The target is a histidine kinase from Alphaproteobacteria, shown here as a stretch that may be a single domain: MAISDMIADSIVAAVISDPRLPDNPIIECNAAFEALTGYTREEVIGRNCRFLTGAGTEPQLMETLRAGIRERRPVMVEILNYRKDGHPFRNAVMVAPIFDSEGELLYFLGSQMQIPDGPDESRAAAARVKVEGLSPRQRTVLLAMAKGQLNKQIAHALGVSERTVKMHRAAMLRALGAQTTADAVRLAIEAGF

The binder is a nanobody, and this is the sequence from which every change descends: QVQLVEYGGGSVQAGGYLRLSCVASGSTFPILYMGWYRQAPGKERELVASIFSNGYTNYADSVKGRFTISRDNAKNTVYLQMNSLKPEDTAVYYCAAYERSRNGKLYWGQGTQVTVSS

Predicted complex (target, then binder):
Amino acid sequence: MAISDMIADSIVAAVISDPRLPDNPIIECNAAFEALTGYTREEVIGRNCRFLTGAGTEPQLMETLRAGIRERRPVMVEILNYRKDGHPFRNAVMVAPIFDSEGELLYFLGSQMQIPDGPDESRAAAARVKVEGLSPRQRTVLLAMAKGQLNKQIAHALGVSERTVKMHRAAMLRALGAQTTADAVRLAIEAGF
Amino acid sequence: QVQLVEYGGGSVQAGGYLRLSCVASGSTFPILYMGWYRQAPGKERELVASIFSNGYTNYADSVKGRFTISRDNAKNTVYLQMNSLKPEDTAVYYCAAYERSRNGKLYWGQGTQVTVSS
């Protein structure tokens, strides 16, 4: 699976970074990210996501993101970021690692969502309902994905073929109403997993 | 498969200069990233300088202000201008390239020797 497939064609802004390159630069982003931030793909490639920060960005939230990246674990913060034109927006940022079959870190998935005015808990409640509606097998697949596992690793853990994992994964995505790996992982994290 | 060939290595006295170049061939997708790494005997390979296709650069602290990286996207060629060379710059210099959409694999050249004598 091409890495761009993890984020392509979603309405949720997303990026992929490669920590094997110096300073964990963004190597892919989707059109929703361009629309949200005001930066073009060409302006974004090669840069670390910290370029979205500015004078009002909370240092403690930046450290929370850095700690998650350093510890190779999923992390989400609601942090103040800035569009290219300087307008601030509250960004519900998710960052999650992706590992190869040998446990080596390959990528980080990043997801960004401007938080609209309204009930503070509507996204978390909606995500929880969707995740709680999954079958036990679908939930197992989702949680493995949220830990950064790819199909081969999930197949090994479940004692099934990769083809079977692809089928469960497809069913899980449909049950969540998720278009991409990044969307599904975001829902898991929003639901509290 | 991407193949990389380095040019421009050699011997020079301290305070001198060299210009390295590296040509990438055989790519089927845009070369997103090109860089120069170096390895002295008994040491680990380290980044010297890198450049993305959009012009974004990164330099090791030890070479900032002395080395300049540039690239010609049309020729898939990266250059390293090395000024004010020091004996500690002595190493084999390797070109690296990162092809977009190929699972993030770096391709490496065979290396060119740079020797700086005091």
């Amino acid at each position: 699976m091409a890495i761009s497939d993890m984020i392509a064609d979603s309405i949720v802004a997303a990026v992929i970074s490669d920590p094997r390159l110096p300073d964990n630069p963004i190597i892919e982003c989707n059109a929703a990210f361009e629309a949200l931030t005001g930066y073009t793909r060409e302006e974004v490639i090669g840069r670390n996501c910290r370029f979205l920060t500015g004078a009002g960005t909370e240092p403690q939230l930046m450290e929370t993101l850095r700690a998650g990246i350093r510890e190779r674990r999923p992390v989400m913060v609601e942090i103040l970021n800035y569009r290219k034109d300087g307008h601030p927006f509250r960004n519900a940022v998710m960052v999650a690692p992706i590992f190869d079959s040998e446990g080596e870190l390959l990528y980080f998935l990043g997801s960004q969502m401007q938080i609209p005015d309204g009930p503070d808990e509507s996204r978390a409640a909606a995500a929880r309902v969707k995740v709680e509606g999954l079958s036990p097998r679908q939930r197992t697949v989702l949680l493995a994905m949220a830990k950064g596992q790819l199909n081969k690793q999930i197949a090994h853990a479940l004692g099934v073929s990769e083809r079977t994992v692809k089928m469960h994964r497809a069913a899980m995505l449909r049950a969540l109403g998720a278009q991409t790996t990044a969307d599904a992982v975001r829902l898991a994290i929003e639901a509290g997993f | 498969q991407v193949q990389l060939v380095e040019y421009g290595g050699g011997s020079v006295q301290a305070g001198g200069y060299l210009r390295l170049s590296c040509v990438a061939s055989g790519s089927t997708f845009p070369i997103l990233y090109m860089g120069w790494y170096r390895q002295a005997p008994g040491k680990e390979r380290e980044l010297v300088a890198s450049i993305f296709s959009n012009g974004y650069t990164n330099y090791a602290d030890s070479v900032k202000g002395r080395f300049t990286i540039s690239r010609d996207n049309a020729k898939n060629t990266v250059y390293l201008q090395m000024n004010s060379l020091k004996p500690e710059d002595t190493a084999v210099y390797y070109c690296a390239a990162y092809e977009r959409s190929r699972n993030g694999k770096l391709y490496w050249g065979q290396g060119t020797q740079v020797t700086v004598s005091s």

Both chains are numbered sequentially along the sequences shown, so nanobody positions do not follow a standard antibody scheme. The structures are computed models, and whether each change helped or hurt binding was likewise computed and never tested at the bench.

The site on the target was a mixed surface. One loop supplied D18, R20, L21, P22 and P25, a strand supplied I27, another strand supplied Y107, a helix supplied R41 and E42, and the loop after it supplied I45, G46 and R47. It therefore offered greasy patches beside charged residues.

Three regions of the starting nanobody did most of the work. In CDR1, L32 lay against I27 and I45, and Y33 against L21 and P22, with framework residue L47 also touching P22. In CDR2, F52 covered L21, P25 and G46, the side chain of N54 hydrogen-bonded to the backbone of E42 and I45, and Y56 rested on G46 and R47. In CDR3, Y98 hydrogen-bonded to D18 and packed on L21 and I27, while R100 sat near the like-charged R41. The backbones of N103 and G104 hydrogen-bonded to the target's Y107 and R20 respectively.

### Y56E

This mutant replaced Y56, the CDR2 tyrosine resting on the target's G46 and R47, with glutamate. The replacement exchanged a large aromatic side chain for a smaller, negatively charged one beside an arginine.

The calculation disfavored it, and the starting design remained the incumbent. The model of the mutant complex was too uncertain to show what E56 touched. The likeliest cost was the tyrosine's broad packing surface, which a possible attraction to R47 apparently did not repay.

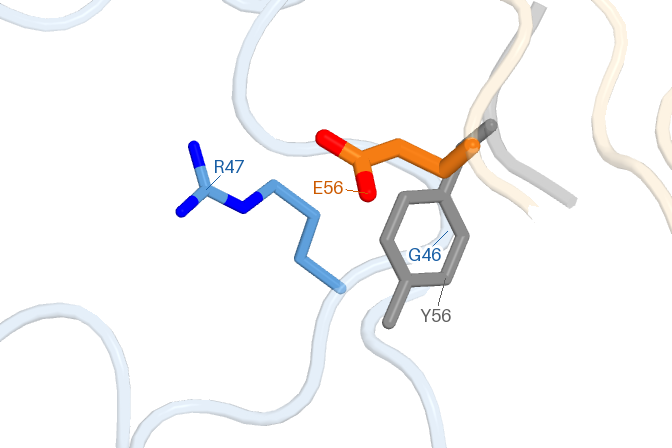
Close-up of Y56E, with the old side chain in gray, the new one in orange and the target's G46 and R47 in blue. Throughout, dashed lines are the polar contacts of just the one model drawn; the text counts only contacts that most of the models share.

### L32I/Y33H/F52L/Y56R

Four contact residues changed together. In CDR1, L32 had packed on I27 and I45, and Y33 on L21 and P22. In CDR2, F52 had covered L21, P25 and G46, and Y56 had lain on G46 and R47. The replacements were a branched isoleucine, a more polar histidine, a smaller leucine and a positively charged arginine.

The mutant ranked worse than the incumbent, which was kept. No reliable set of new contacts emerged from its model. The set as a whole gave up aromatic surface and brought a positive charge near R47, either of which could have hurt, but the four effects cannot be separated.

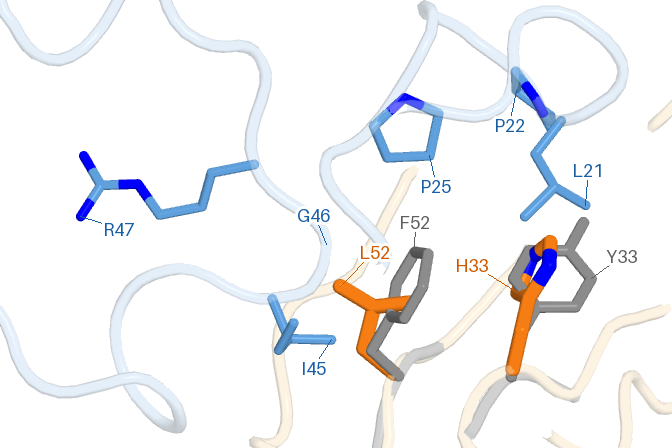
Close-up of F52L and Y33H, with the variant laid onto the earlier design's pose and the target's L21, P22, P25, I45, G46 and R47 drawn.

### Y33F/F52Y/Y56P/L106T

This mutant again altered Y33, F52 and Y56, whose contacts in the incumbent were those just described, and added L106, a CDR3 residue that only grazed the target's L21. Y33F removed a hydroxyl and F52Y added one. Y56P put a small, rigid residue in place of an aromatic one, and L106T made a nonpolar position more polar.

Predicted affinity decreased, so the incumbent stood. The modelled interface was again too unsettled for its contacts to be read. Losing the aromatic side chain at position 56 is a plausible contributor, though the combination does not isolate it.

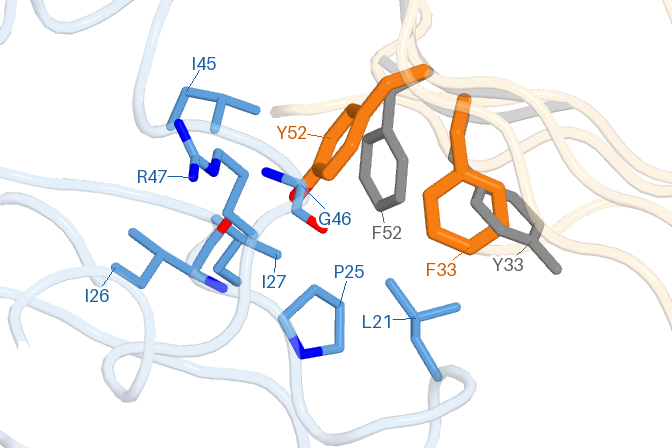
Close-up of F52Y and Y33F, with the variant laid onto the earlier design's pose and the target's L21, P25, I26, I27, I45, G46 and R47 drawn.

### Y98R

Here a single CDR3 residue changed. Y98 had hydrogen-bonded to the target's D18 and packed on L21 and I27. Arginine is longer and positively charged, which could suit D18 but not the neighboring R20.

This replacement was predicted to boost binding by a large margin, and Y98R became the incumbent. In the model, R98 formed a salt bridge with D18, hydrogen-bonded to the target's Y107 and still packed on L21, despite lying close to R20. The backbone of R102 also gained a hydrogen bond to Y107. Against that, N103 lost its own backbone bond to Y107, L32 its contact with I45, and Y33 its contact with P22. The opposite charges of R98 and D18 offer the simplest explanation.

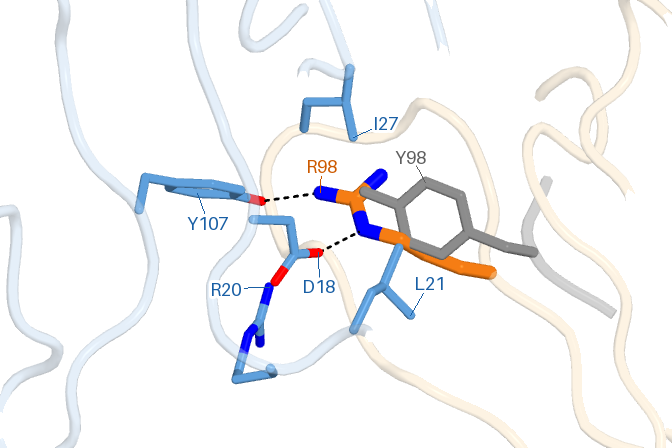
Close-up of Y98R, with the target's D18, R20, L21, I27 and Y107 drawn.

### N54L

N54 sits in CDR2. In the incumbent, its side chain hydrogen-bonded to the backbone of the target's E42 and I45, and it also packed on I45. Leucine is similar in size but has no polar group.

The mutant ranked worse, leaving Y98R in place. L54 packed on R41 and I45, so contact was not lost altogether. Elsewhere, the backbone of S101 gained a hydrogen bond to Y107 while that of G104 lost one. A nonpolar side chain cannot replace the hydrogen bonds made by asparagine, which probably accounts for the decline.

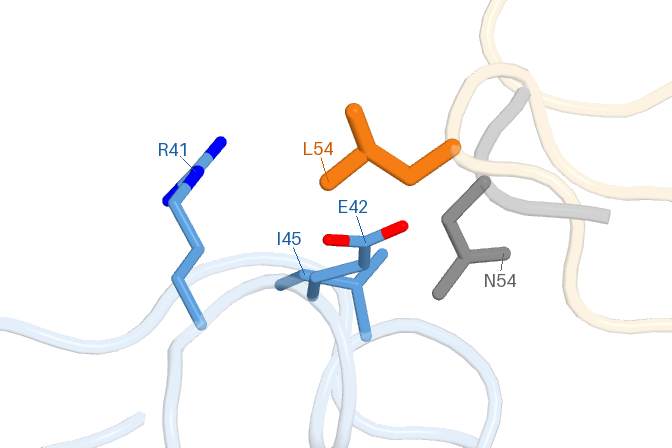
Close-up of N54L, with the target's R41, E42 and I45 drawn.

### R102G

In the incumbent, CDR3 residue R102 packed on the target's M1, and its backbone hydrogen-bonded to Y107. Glycine removed the entire side chain along with its positive charge.

Predicted affinity increased, and the design carrying Y98R and R102G became the incumbent. The contacts do not explain why: G102 held no steady contact with the target, and G104 lost its backbone hydrogen bond to Y107. On paper, the mutant had only given things up.

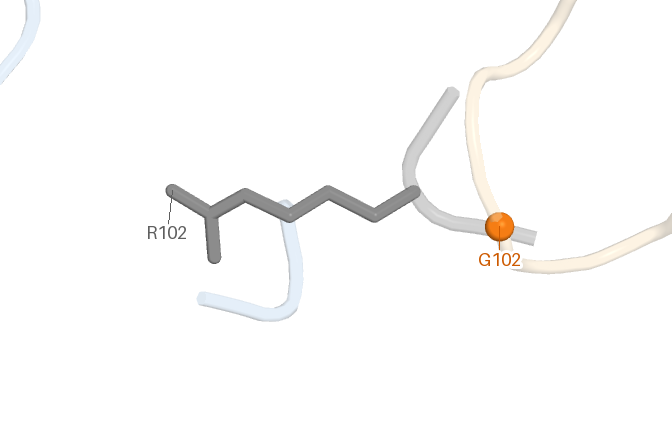
Close-up of R102G, with the old binder laid onto the new pose and no target residue close enough to be drawn.

### Y56W

This mutant returned to Y56, still packed on the target's G46 and R47. Unlike the earlier replacements at this position, tryptophan kept an aromatic side chain and made it larger.

The calculation disfavored the change, and the incumbent was retained. W56 still packed on G46 and R47, and its side chain even hydrogen-bonded to the backbone of G46. The listed contacts therefore do not account for the result, though the extra bulk may have fitted less comfortably than tyrosine.

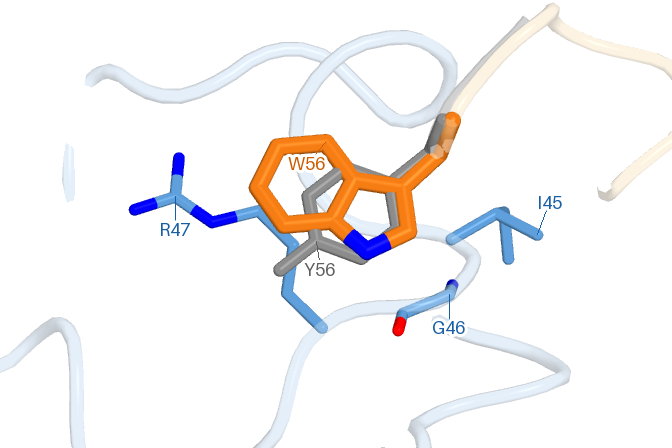
Close-up of Y56W, with the target's I45, G46 and R47 drawn.

### L32D

L32, in CDR1, packed on the target's I27 in the incumbent. Aspartate put a negative charge on this nonpolar contact.

The mutant ranked far worse and was set aside. D32 made no steady contact with the target, and R98 lost its packing on L21. There were gains elsewhere, as F52 reached I45 and R100 formed a salt bridge with E28, but they evidently did not compensate. A charged side chain is a poor partner for isoleucine, which likely explains much of the loss.

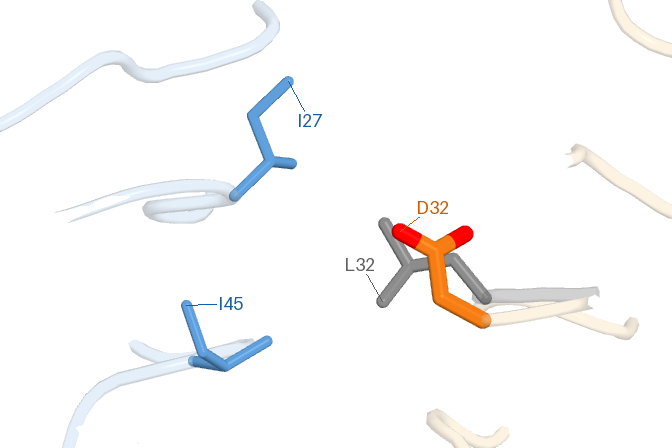
Close-up of L32D, with the target's I27 and I45 drawn.

### L32Y

The same leucine, packed on I27, was next replaced by tyrosine. This kept a sizeable hydrophobic surface but added considerable bulk and a hydroxyl.

Binding was predicted to diminish sharply, so L32 stayed. The modelled complex was not dependable enough to place Y32 against particular target residues. Its larger size is a reasonable suspect, since the leucine already had a close nonpolar partner.

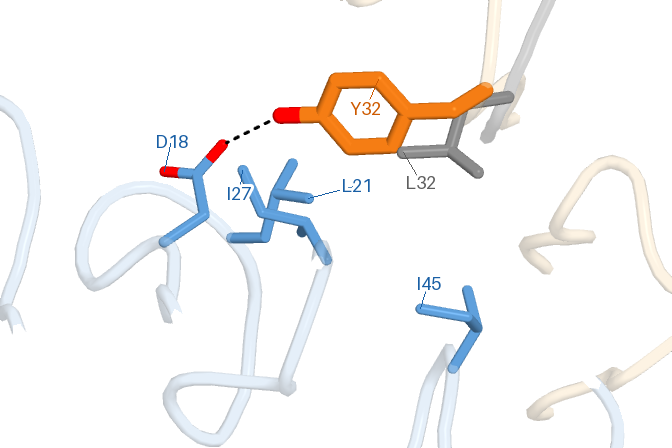
Close-up of L32Y, with the target's D18, L21, I27 and I45 drawn.

### R100W

In the incumbent, CDR3 residue R100 made no favorable contact and sat near the target's R41, which carries the same charge. Tryptophan removed that repulsion and offered a large aromatic surface. R98 was still present in this background.

The mutant ranked worse, and the incumbent was unchanged. Yet W100 packed on R41 and I45, and new backbone hydrogen bonds ran from G102 and G104 to Y107 and from N103 to R20. These contacts look like gains, so they leave the unfavorable prediction unexplained.

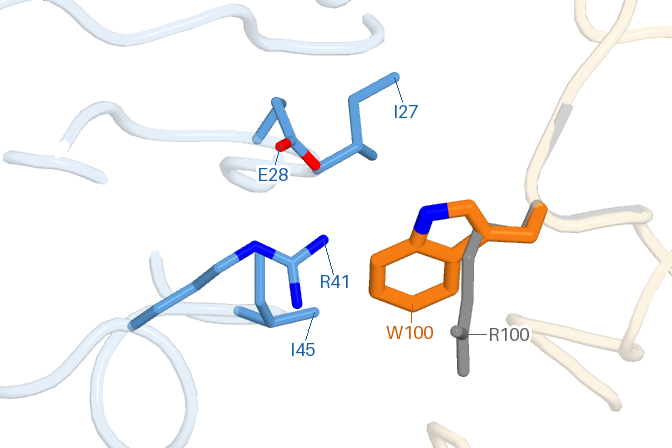
Close-up of R100W, with the target's I27, E28, R41 and I45 drawn.

### R98F

R98 held the salt bridge with D18, the hydrogen bond to the target's Y107 and the packing on L21, all while close to R20. Phenylalanine could offer nonpolar packing but neither charge nor hydrogen bonds from its side chain.

Predicted affinity decreased greatly, and R98 was kept. No trustworthy arrangement of F98 came out of the model. The likely problem was that phenylalanine left D18 without a polar partner, something both arginine and the original tyrosine had provided.

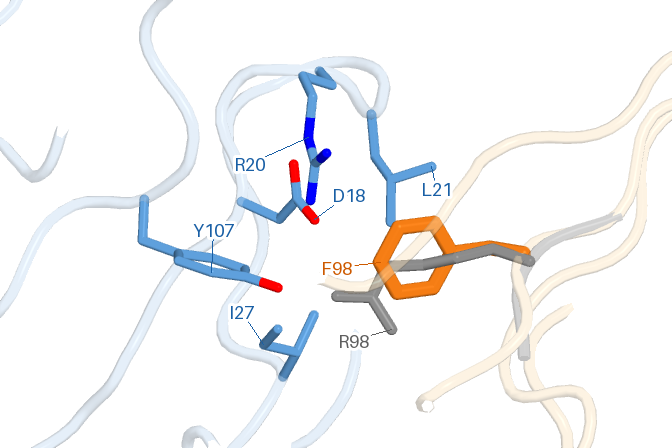
Close-up of R98F, with the target's D18, R20, L21, I27 and Y107 drawn.

### Y33F

Y33, in CDR1, packed on the target's L21 and P22. Phenylalanine kept the ring and removed only the hydroxyl, this time with no other replacement alongside.

The calculation put the mutant about level with the incumbent, which was therefore kept. F33 packed on the same two residues. The ring probably supplies most of what this position contributes, with the hydroxyl adding little.

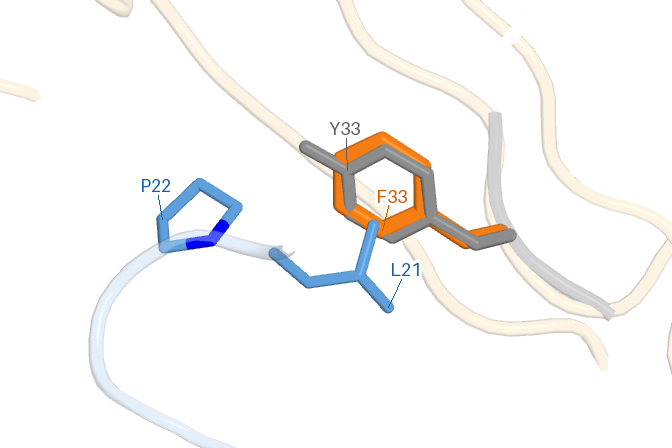
Close-up of Y33F, with the target's L21 and P22 drawn.

### S53I/R98Y/R100W/K105V

Four replacements were made together. R98 had its salt bridge with D18, its hydrogen bond to Y107 and its packing on L21, and R98Y restored the starting residue. R100, near R41, became tryptophan. S53 in CDR2 and K105 in CDR3 had no steady contact with the target, and both became nonpolar.

The mutant was favored by the calculation, and all four replacements were carried into the new incumbent, alongside G102. Y98 hydrogen-bonded to D18 and packed on D18, L21 and I27. W100 now packed on I27, E28 and Y107 and hydrogen-bonded to E28. The backbone of G102 bonded to the backbones of I3 and S4, and the side chain of N103 to the backbone of I3. I53 and V105 still had no steady contact. The added aromatic packing may have helped, but no single replacement can be credited, especially as R100W alone had ranked worse beside R98.

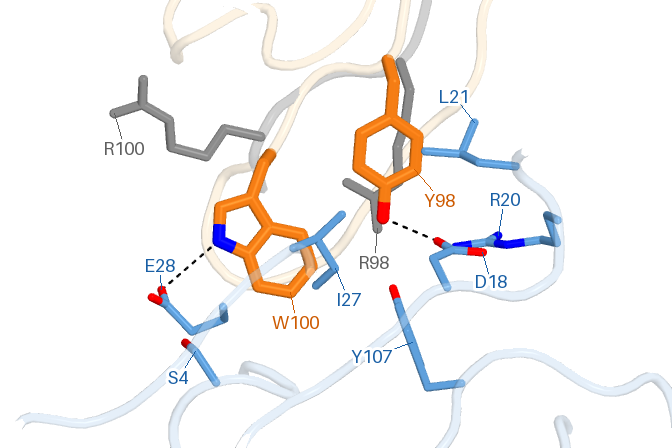
Close-up of R98Y and R100W, with the target's S4, D18, R20, L21, I27, E28 and Y107 drawn.

### Y98R/W100R/S101T/G102P

This mutant changed four neighboring CDR3 residues. Y98 and W100 had the contacts just described, S101 had no steady contact, and the backbone of G102 was bonded to those of I3 and S4. The first two replacements brought back arginines used earlier, S101T was a modest enlargement, and G102P exchanged the most flexible residue for a rigid one.

It ranked far worse, and the incumbent was untouched. R98 regained its salt bridge with D18 and its bond to Y107, but also its closeness to R20, while R100 was again near R41. P102 packed on A2 and I3 and made a backbone hydrogen bond to Y107, T101 made no steady contact, and N103 lost its bond to I3. Losing the aromatic packing of W100 probably contributed, though the separate shares are unknown.

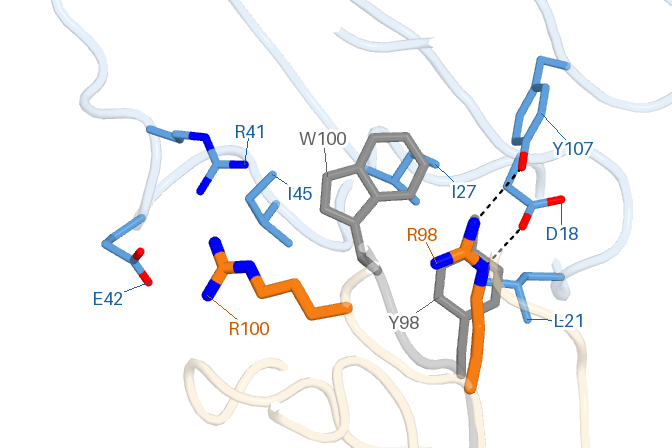
Close-up of Y98R and W100R, with the target's D18, L21, I27, R41, E42, I45 and Y107 drawn.

### G104L

G104, in CDR3, met the target through its backbone, which hydrogen-bonded to R20 and Y107. Leucine added a bulky nonpolar side chain at this point.

Binding was predicted to diminish strongly, so glycine remained. The model gave no firm placement for L104. The added bulk may have disturbed a close approach that relied on having no side chain.

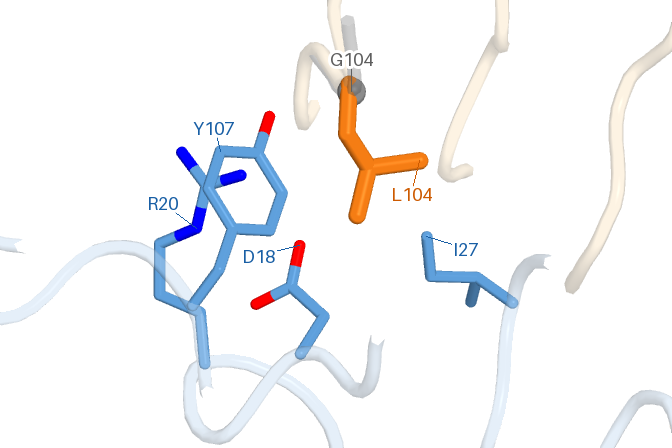
Close-up of G104L, with the variant laid onto the earlier design's pose and the target's D18, R20, I27 and Y107 drawn.

### G104D

The same glycine, with the same backbone bonds to R20 and Y107, was replaced by aspartate. This side chain is smaller than leucine and carries a negative charge that might have attracted R20.

The mutant ranked far worse, and the incumbent held. Its contacts could not be read with any confidence. As with leucine, the simplest inference is that a side chain of any kind is hard to fit here, whatever its charge.

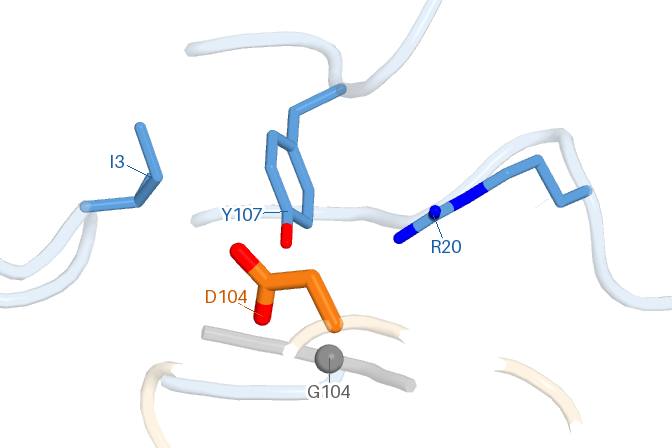
Close-up of G104D, with the variant laid onto the earlier design's pose and the target's I3, R20 and Y107 drawn.

### Y33R

Y33 still packed on L21 and P22 in the incumbent. Arginine replaced its aromatic ring with a long, positively charged chain.

The calculation strongly disfavored this mutant, and Y33 was retained. R33 lost the packing on L21 and P22, and its side chain hydrogen-bonded to the backbone of I45 instead. One polar contact probably could not make up for the lost aromatic packing on a nonpolar patch.

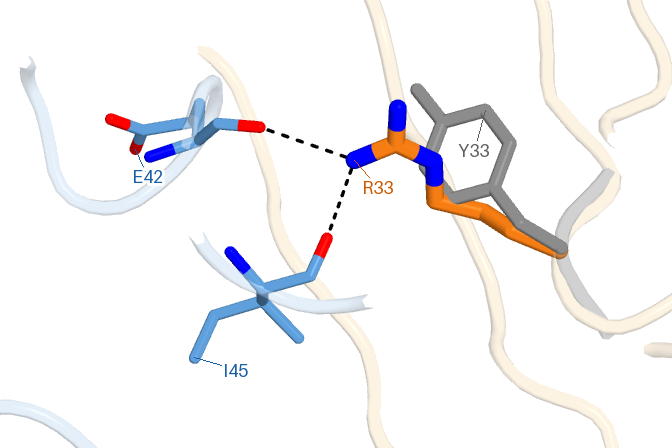
Close-up of Y33R, with the old binder laid onto the new pose and the target's E42 and I45 drawn.

### The final design and what this target wants

The overall best was the incumbent formed by S53I/R98Y/R100W/K105V on top of R102G. Relative to the starting nanobody it carries S53I, R100W, R102G and K105V, with position 98 back to tyrosine. Its predicted affinity was far higher than that of the start, and its modelled interface was confident: QVQLVEYGGGSVQAGGYLRLSCVASGSTFPILYMGWYRQAPGKERELVASIFINGYTNYADSVKGRFTISRDNAKNTVYLQMNSLKPEDTAVYYCAAYEWSGNGVLYWGQGTQVTVSS

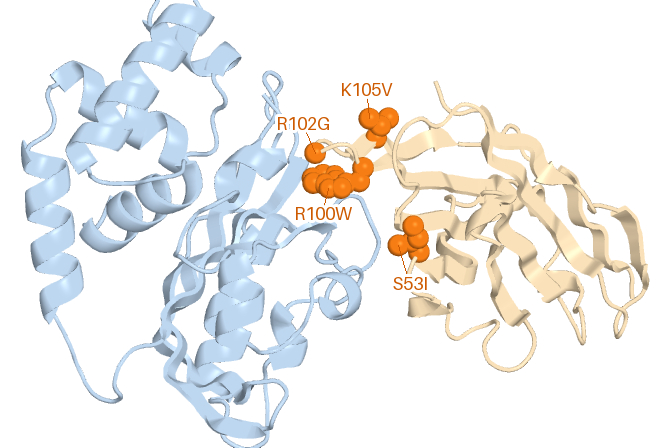
The whole final complex, with the target in pale blue, the binder in pale orange and the side chains that differ from the start as orange spheres.

The predictions favor a binder that covers the nonpolar patch around L21, P22 and I27 and meets the polar groups at its edges. In CDR1, position 32 favors leucine against I27; aspartate and tyrosine both fared far worse. Position 33 needs an aromatic ring on L21 and P22. Tyrosine and phenylalanine were about equal, whereas arginine was strongly disfavored.

In CDR2, F52 spans L21, P25 and G46, but it was changed only in combinations, so its own importance is untested. Position 54 favors asparagine, whose side chain bonds to the backbone of E42 and I45. Position 56 favors tyrosine over G46 and R47, as neither glutamate nor the larger tryptophan matched it.

In CDR3, position 98 needs a side chain that can engage D18. Arginine and tyrosine each did so in successful designs, while phenylalanine failed badly. The better choice seems to depend on position 100, where tryptophan was disfavored beside R98 but belonged to the best design beside Y98, packing on I27, E28 and Y107. That pairing is worth keeping together, though S53I and K105V arrived with it and their shares remain unknown.

Glycine is favored at position 102, where it ranked better than arginine for reasons the contacts do not reveal. At position 104, glycine should be left alone, since both side chains tried there were predicted to be very costly. The main things to avoid are charge on the nonpolar patch, extra bulk at positions 32 and 104, and the loss of a polar partner for D18.